Editing a minibinder against leucine-responsive regulatory protein

The target was leucine-responsive regulatory protein, a transcription regulator. Its site combined an exposed strand with a neighbouring helical surface.

Target sequence: MPIKLSTIDRKILRLLQHNADLSAAEVAEHVELSQSPCWRRIHRLQEEGLIERKVALLNPKKLGLNVVVFVNVRLSGHGRRHLTEFEEAITGYPEVIECYTMAGDMDYLLKVVTHDIDSYERFLRDHLLQKPHVQEAHSNIAMSEVKRTTELLLD

Starting minibinder, 63 residues: MKVSFSLRYRKEGDSPYLTVTLRVGSDKSSFSAKYDDKNLKKFLKIFKEYYAIFEKAAKLLKR

Predicted structure:
């Protein structure tokens, strides 16, 4: 069921996805509402799940997390529970920050973040390549991050 | 100038292989080894050597 968003709701979401630390008073100022109605709108957007959660975005380079790898994975076998077992294992690996099922010849695309290339090699050897169903894994190391945002287009 | 660095793992039947590929411009270097205890240390040495070249080349490219 699509949720109908007013122009004001869209403005509120644009502000908060850019800076979730804005108070209701600060948001109200930008959208030309008094504080109480603005607070109610924000609360409703949270209750309806449009604001899913709030998290801090960390700086990977300052934390020494310098290696980003995109891995295409193909599993062996059909009609088996290989997919479920692989997905359960992947959710347990903190180095894997994104995992998508893919259309095409490969089954999954992973985004893996590690401190350095030694850490990446250990992740492969200790975890990913230990999975007997992994038939193929192709690692492409990212050279640089040109753009990274969580902001969604709202009109 | 194109720079790329990739690692491919692939099973052929029950025999797993690792291949590291480095490309800098028109130059392509590749090393393959069977994934087992005997070959793994040698492969990792070459893997790290290729990565060091990749990292240097990537820093020289302005983006």
């Amino acid at each position: 069921m699509p949720i109908k968003l007013s122009t004001i709701d869209r403005k509120i979401l644009r502000l908060l996805q850019h800076n979730a630390d804005l108070s209701a008073a600060e948001v109200a100022e930008h959208v030309e509402l008094s504080q109480s109605p603005c607070w109610r709108r924000i609360h409703r957007l949270q209750e309806e799940g449009l604001i899913e959660r709030k998290v801090a975005l960390l700086n990977p380079k300052k934390l020494g997390l310098n290696v980003v790898v995109f891995v295409n994975v193909r599993l062996s076998g059909h009609g088996r529970r290989h997919l479920t077992e692989f997905e359960e294992a992947i959710t347990g690996y903190p180095e894997v920050i994104e995992c998508y099922t893919m259309a095409g010849d490969m089954d999954y695309l992973l985004k893996v973040v590690t401190h350095d290339i030694d850490s990446y090699e250990r992740f492969l050897r200790d975890h990913l390549l230990q999975k007997p169903h992994v038939q193929e894994a192709h690692s492409n190391i990212a050279m640089s991050e040109v753009k990274r945002t969580t902001e969604l287009l709202l009109d | 100038m194109k720079v790329s660095f990739s690692l491919r793992y692939r099973k052929e039947g029950d025999s797993p292989y690792l291949t590291v590929t480095l490309r800098v411009g028109s130059d392509k270097s590749s090393f393959s080894a069977k994934y087992d205890d005997k070959n793994l240390k040698k492969f990792l040495k070459i893997f790290k050597e290729y990565y060091a070249i990749f990292e240097k080349a990537a820093k020289l490219l302005k983006r």

The target strand ran from Q135 to I141, followed by a loop carrying M143, and the helical surface included I117, E121, R125 and L129. The binder paired its first strand with the target strand and laid its helix alongside. Below, residues numbered up to 63 are the binder's and higher numbers are the target's. All structures and binding outcomes here were computed, and none was measured.

Round 1 tried L61E, and the predicted affinity stayed about level. On the binder helix, L61 had only grazed target M143, and glutamate made no lasting contact, so there was probably little to lose. The starting design remained the running best.

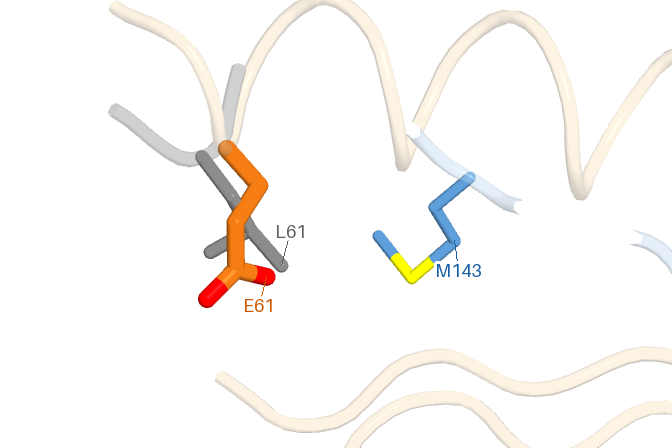
L61E beside target M143, with the old side chain gray, the new one orange and target residues blue. These views use one predicted model apiece and draw its polar contacts as dashes; only those that persist from model to model count as bonds in the text.

Round 2 combined Y9Q, D36T and R63Q, and by the model's reckoning this was a far weaker binder than the running best. Y9, on the first strand, had rested against target L129 and V134 and paired its backbone with A137, while loop residues D36 and R63 had no stable contacts. The variant could not be placed reliably on the target. Loss of nonpolar packing at position 9 was a plausible but unisolated cause. The edits were dropped.

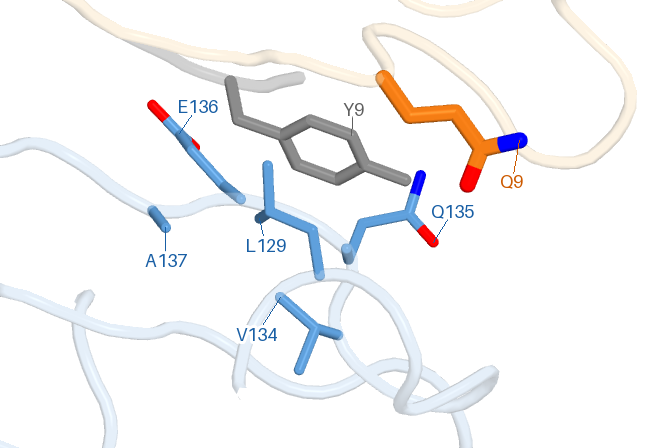
Y9Q, drawn on the earlier design's pose, with target L129, V134 and A137.

Round 3 brought in F5L, S6Q, R10K and K11R, which were predicted to enhance engagement with the target. All lay on the first strand. L5 stayed against target I141 and added a backbone hydrogen bond to it, and the longer Q6 hydrogen-bonded to N140. K10 still touched E136 but no longer sat close to the like charge of R74. R11 kept the bonds to Q135 and lost the one to P132. Better strand pairing and less repulsion may both have helped. The set became the running best.

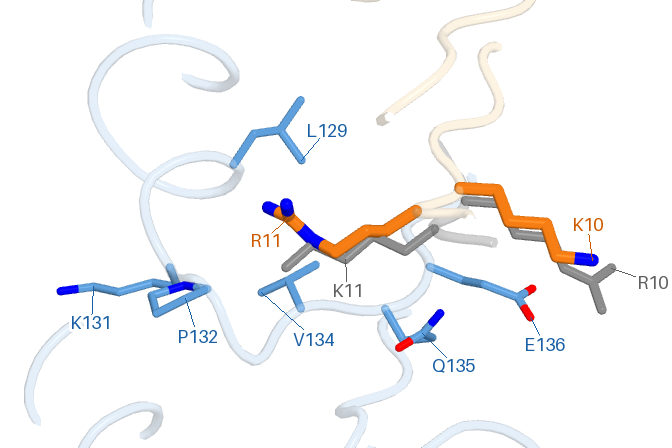
K11R and R10K with target P132, Q135 and E136.

Round 4 tested L40V, F54Y and A58K on the helix, and the computed effect on binding was unfavorable. Y54 and K58 hydrogen-bonded to the backbone of target M143, but position 54 gave up its packing against I141 and A142, and the shorter V40 only skimmed R125. The new polar contacts apparently did not repay the lost packing. None was kept.

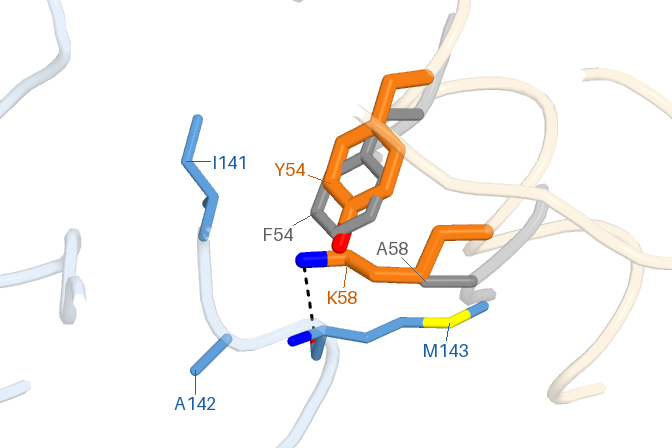
F54Y and A58K with target I141, A142 and M143.

Round 5 made L5Q, K10R and Y51V, and the predicted call was far worse. Q5 lost both the packing and the backbone bond with target I141. On the helix, V51 no longer reached I117 or I141. R10 formed a salt bridge with E136 but again approached R74. Uncovering the hydrophobic patch around I141 seemed the likeliest cost, and the running best stood.

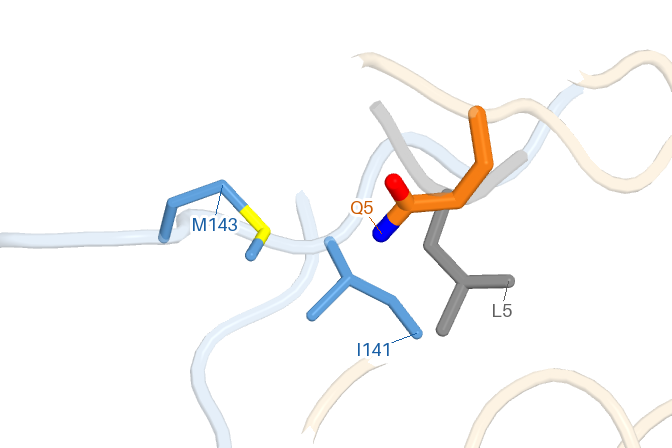
L5Q with target I141 and M143.

Round 6 tried F47L alone, and the variant showed better predicted binding. This helix position had leaned on target I117 and Y120, whereas leucine met I117 and E121. Binder L7 gained packing against S139 and Y51 against V67, although Y9 lost V134. The smaller side chain may have let its neighbours settle closer. F47L was carried forward.

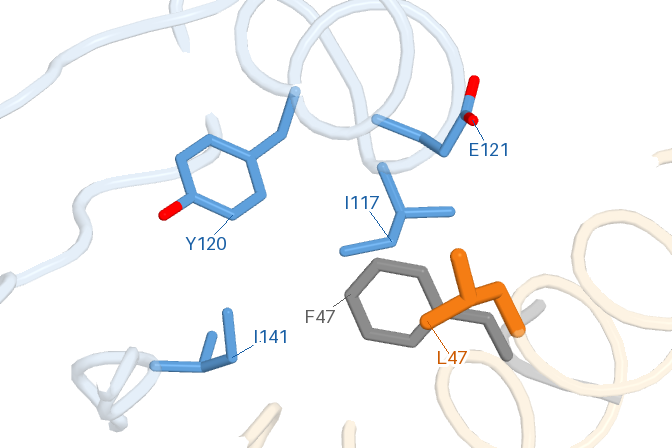
F47L with target I117, Y120, E121 and I141.

In round 7, under L7F, the modelled affinity moved downward. Leucine on the first strand had touched target S139 and I141. The ring kept S139 and reached I117, Y120 and L124, but it left I141, and binder L47 lost I117. The extra bulk probably competed with the binder's own helix for space. L7 stayed.

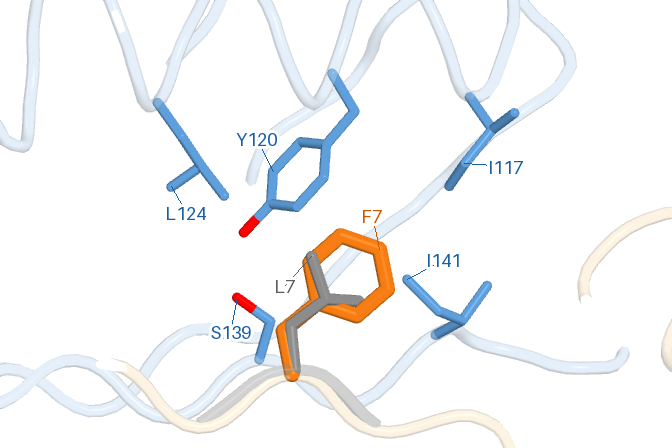
L7F with target I117, Y120, L124, S139 and I141.

Round 8 tried L7A, which the model rated about as good a binder as the running best. Alanine kept the backbone bond to target S139 but lost the side-chain packing. Further along the strand, Y9 and R11 found new hydrogen bonds to the target backbone, perhaps offsetting this and other losses. The edit was not adopted.

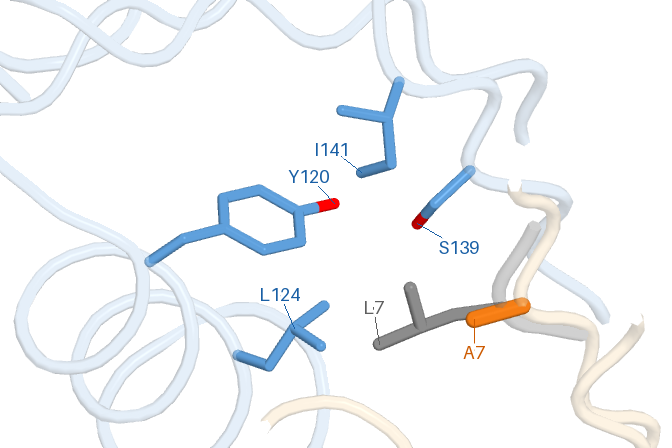
L7A with target Y120, L124, S139 and I141.

Round 9 introduced L7V, Y35F, L44I and K48R, which were predicted to impair engagement. V7 lost packing against target S139 and I141. In the binder loop, F35 touched R125 and L129 but lacked the hydroxyl to bond with E121. On the helix, I44 and R48 preserved the contacts with E121 and D118. The visible losses pointed to positions 7 and 35 without separating them, and the set was dropped.

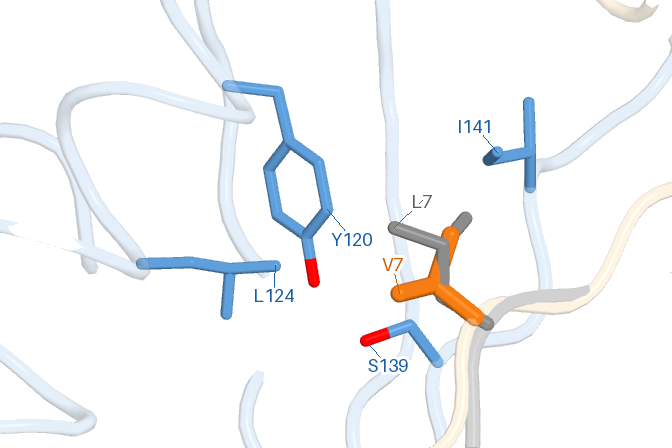
L7V with target Y120, L124, S139 and I141.

Round 10 tested Y35V, with an unfavorable predicted effect. Tyrosine had hydrogen-bonded to target E121 and lain against L129. Valine held neither contact, and binder L40 also came away from R125. This loop position seemed to need a long side chain to reach the target helix, so Y35 was retained.

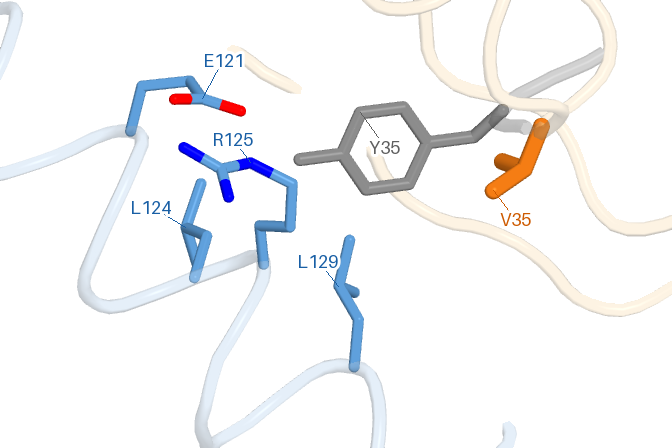
Y35V with target E121, L124, R125 and L129.

Round 11 made R8I, Y9M and L44R, and the computed call was better. I8 lay against target H138 as arginine had. M9 kept L129 and A137 but left E136, while nearby R11 gained hydrogen bonds to the backbone of L129, K131 and V134. R44 turned a packing contact with E121 into a salt bridge, despite the like charge of R125 nearby. The salt bridge and a flexible methionine making room for R11 were both plausible contributors. All three edits entered the running best.

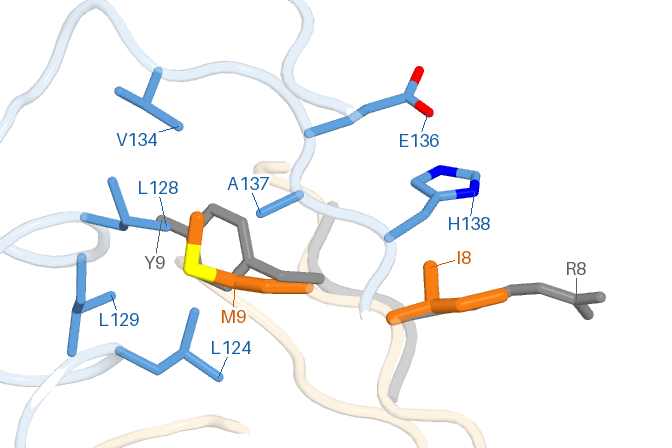
Y9M and R8I with target L129, E136, A137 and H138.

Round 12 tried Y51R, and the variant showed poorer modelled binding. The tyrosine had covered target V67 and I117, but arginine kept only I117. Binder K48 lost its salt bridge to D118, and M9 lost L129. A charged, flexible chain appeared to suit this nonpolar patch less than a ring did. Y51 stayed.

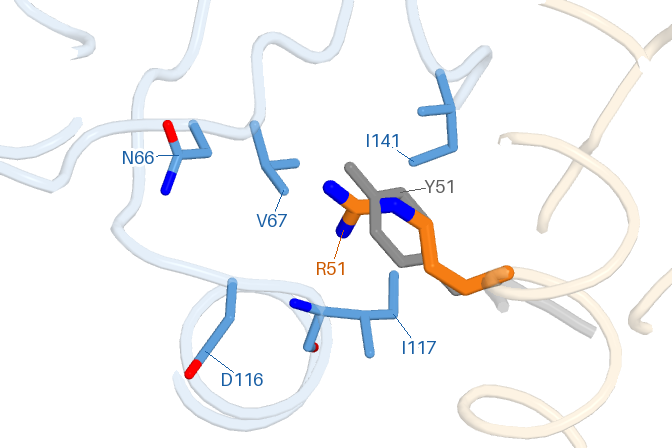
Y51R with target V67, I117 and I141.

In round 13, under V3I, L7A and L61N, the predicted affinity fell. Strand position 3 still met target M143, and position 61 still only brushed it. A7 gave up packing against Y120, S139 and I141, and M9 lost L129. L7A had been neutral in round 8, so either leucine mattered more in this newer background or the accompanying edits carried a cost. The set was discarded.

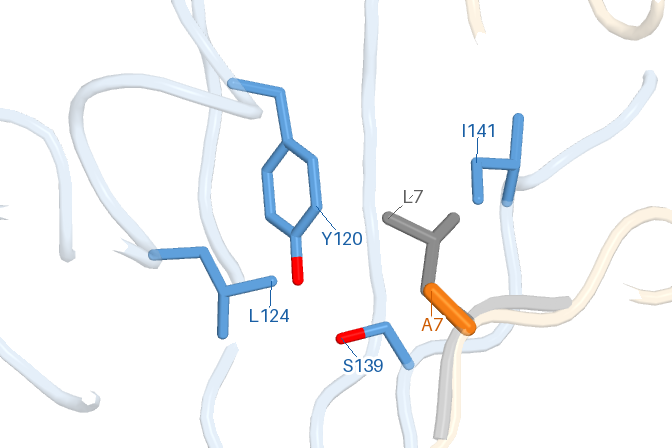
L7A beside target Y120, L124, S139 and I141.

Round 14 combined M9I, L18D, Y51W and L61Y, and the model judged the variant far weaker than the running best. I9 kept its backbone bond to target A137 but stopped packing against it, and R11 lost bonds to L129 and Q135. On the second strand, D18 put a charge where leucine had skirted target L124, possibly disturbing the binder's own core too. W51 kept the old contacts and added I141, while Y61 made none that lasted. The contacts alone did not explain so large a drop. Nothing was kept.

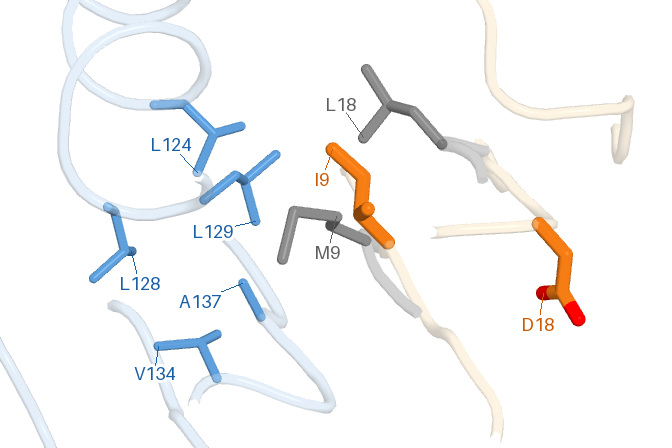
M9I and L18D with target L124, L129 and A137.

Round 15 introduced M9S, K10T and A58E, which were predicted to impair engagement severely. S9 still touched target L129 but traded packing against A137 for a further hydrogen bond. T10 stayed on E136, E58 kept M143 and bonded to S144, and binder Y35 lost L124. A small polar residue in the nonpolar surroundings of position 9 was a suspect, echoing round 2, though the contacts left the cause open. The running best was unchanged.

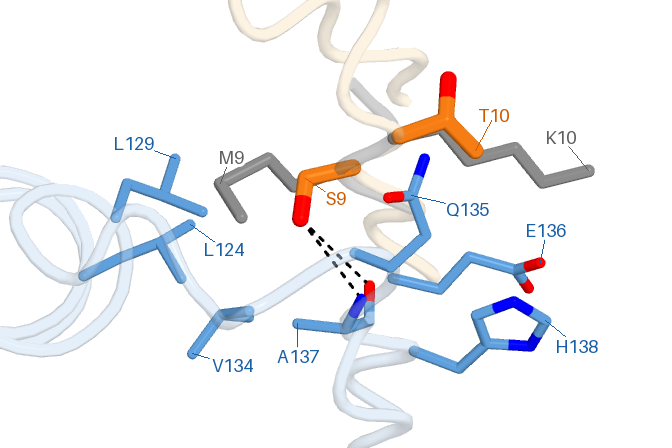
M9S and K10T with target L129, E136 and A137.

Round 16 tested L5N, F54R and A58V, and the computed effect was strongly unfavorable. N5 touched target I141 but lost the backbone bond. R54 exchanged packing against I141 and A142 for hydrogen bonds to the backbone of A142 and M143, while V58 stayed on M143. Further away, Y35 lost contact with L124. As in rounds 4 and 5, added polarity near I141 seemed a poor substitute for hydrophobic cover. The edits were dropped.

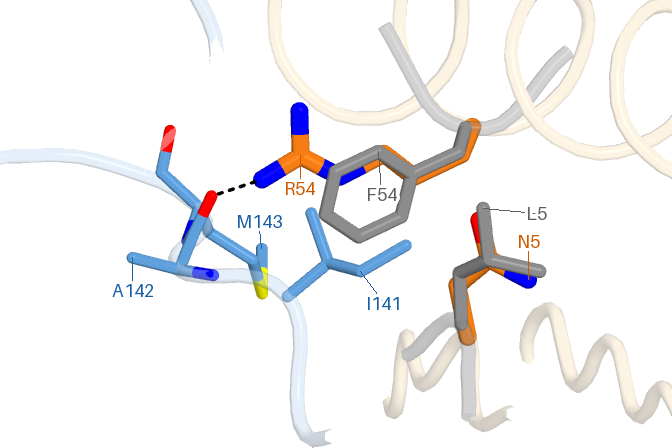
F54R and L5N with target I141, A142 and M143.

The best design overall came from round 11 and carried F5L, S6Q, R8I, Y9M, R10K, K11R, L44R and F47L. It was predicted to bind far better than the start, with a confidently modelled interface.

Final sequence: MKVSLQLIMKREGDSPYLTVTLRVGSDKSSFSAKYDDKNLKKFRKILKEYYAIFEKAAKLLKR

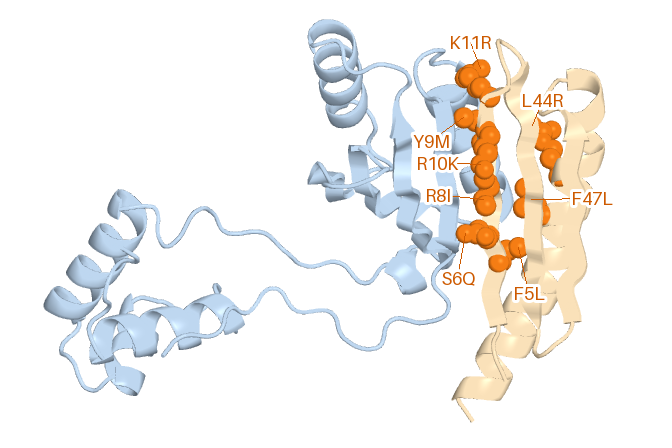
The whole final complex, with the target pale blue, the binder pale orange and side chains that differ from the start as orange spheres.

The predictions favored a binder strand whose positions 5, 7, 9 and 11 paired with the backbone of target I141, S139, A137 and Q135. The preferred strand had leucine at 5 and 7, methionine at 9 and an arginine at 11 reaching the target backbone, supported by Q6 and K10. Elsewhere they favored Y35 and R44 facing target E121, leucine at 47 against I117, and aromatic rings at 51 and 54 covering V67, I117, I141 and M143. Among the gains, only F47L was isolated.

Single edits argued against phenylalanine at 7, valine at 35 and arginine at 51. Combined edits suggested also avoiding polar replacements at 5, 9, 18 and 54. In these models, new hydrogen bonds seldom made up for lost hydrophobic packing.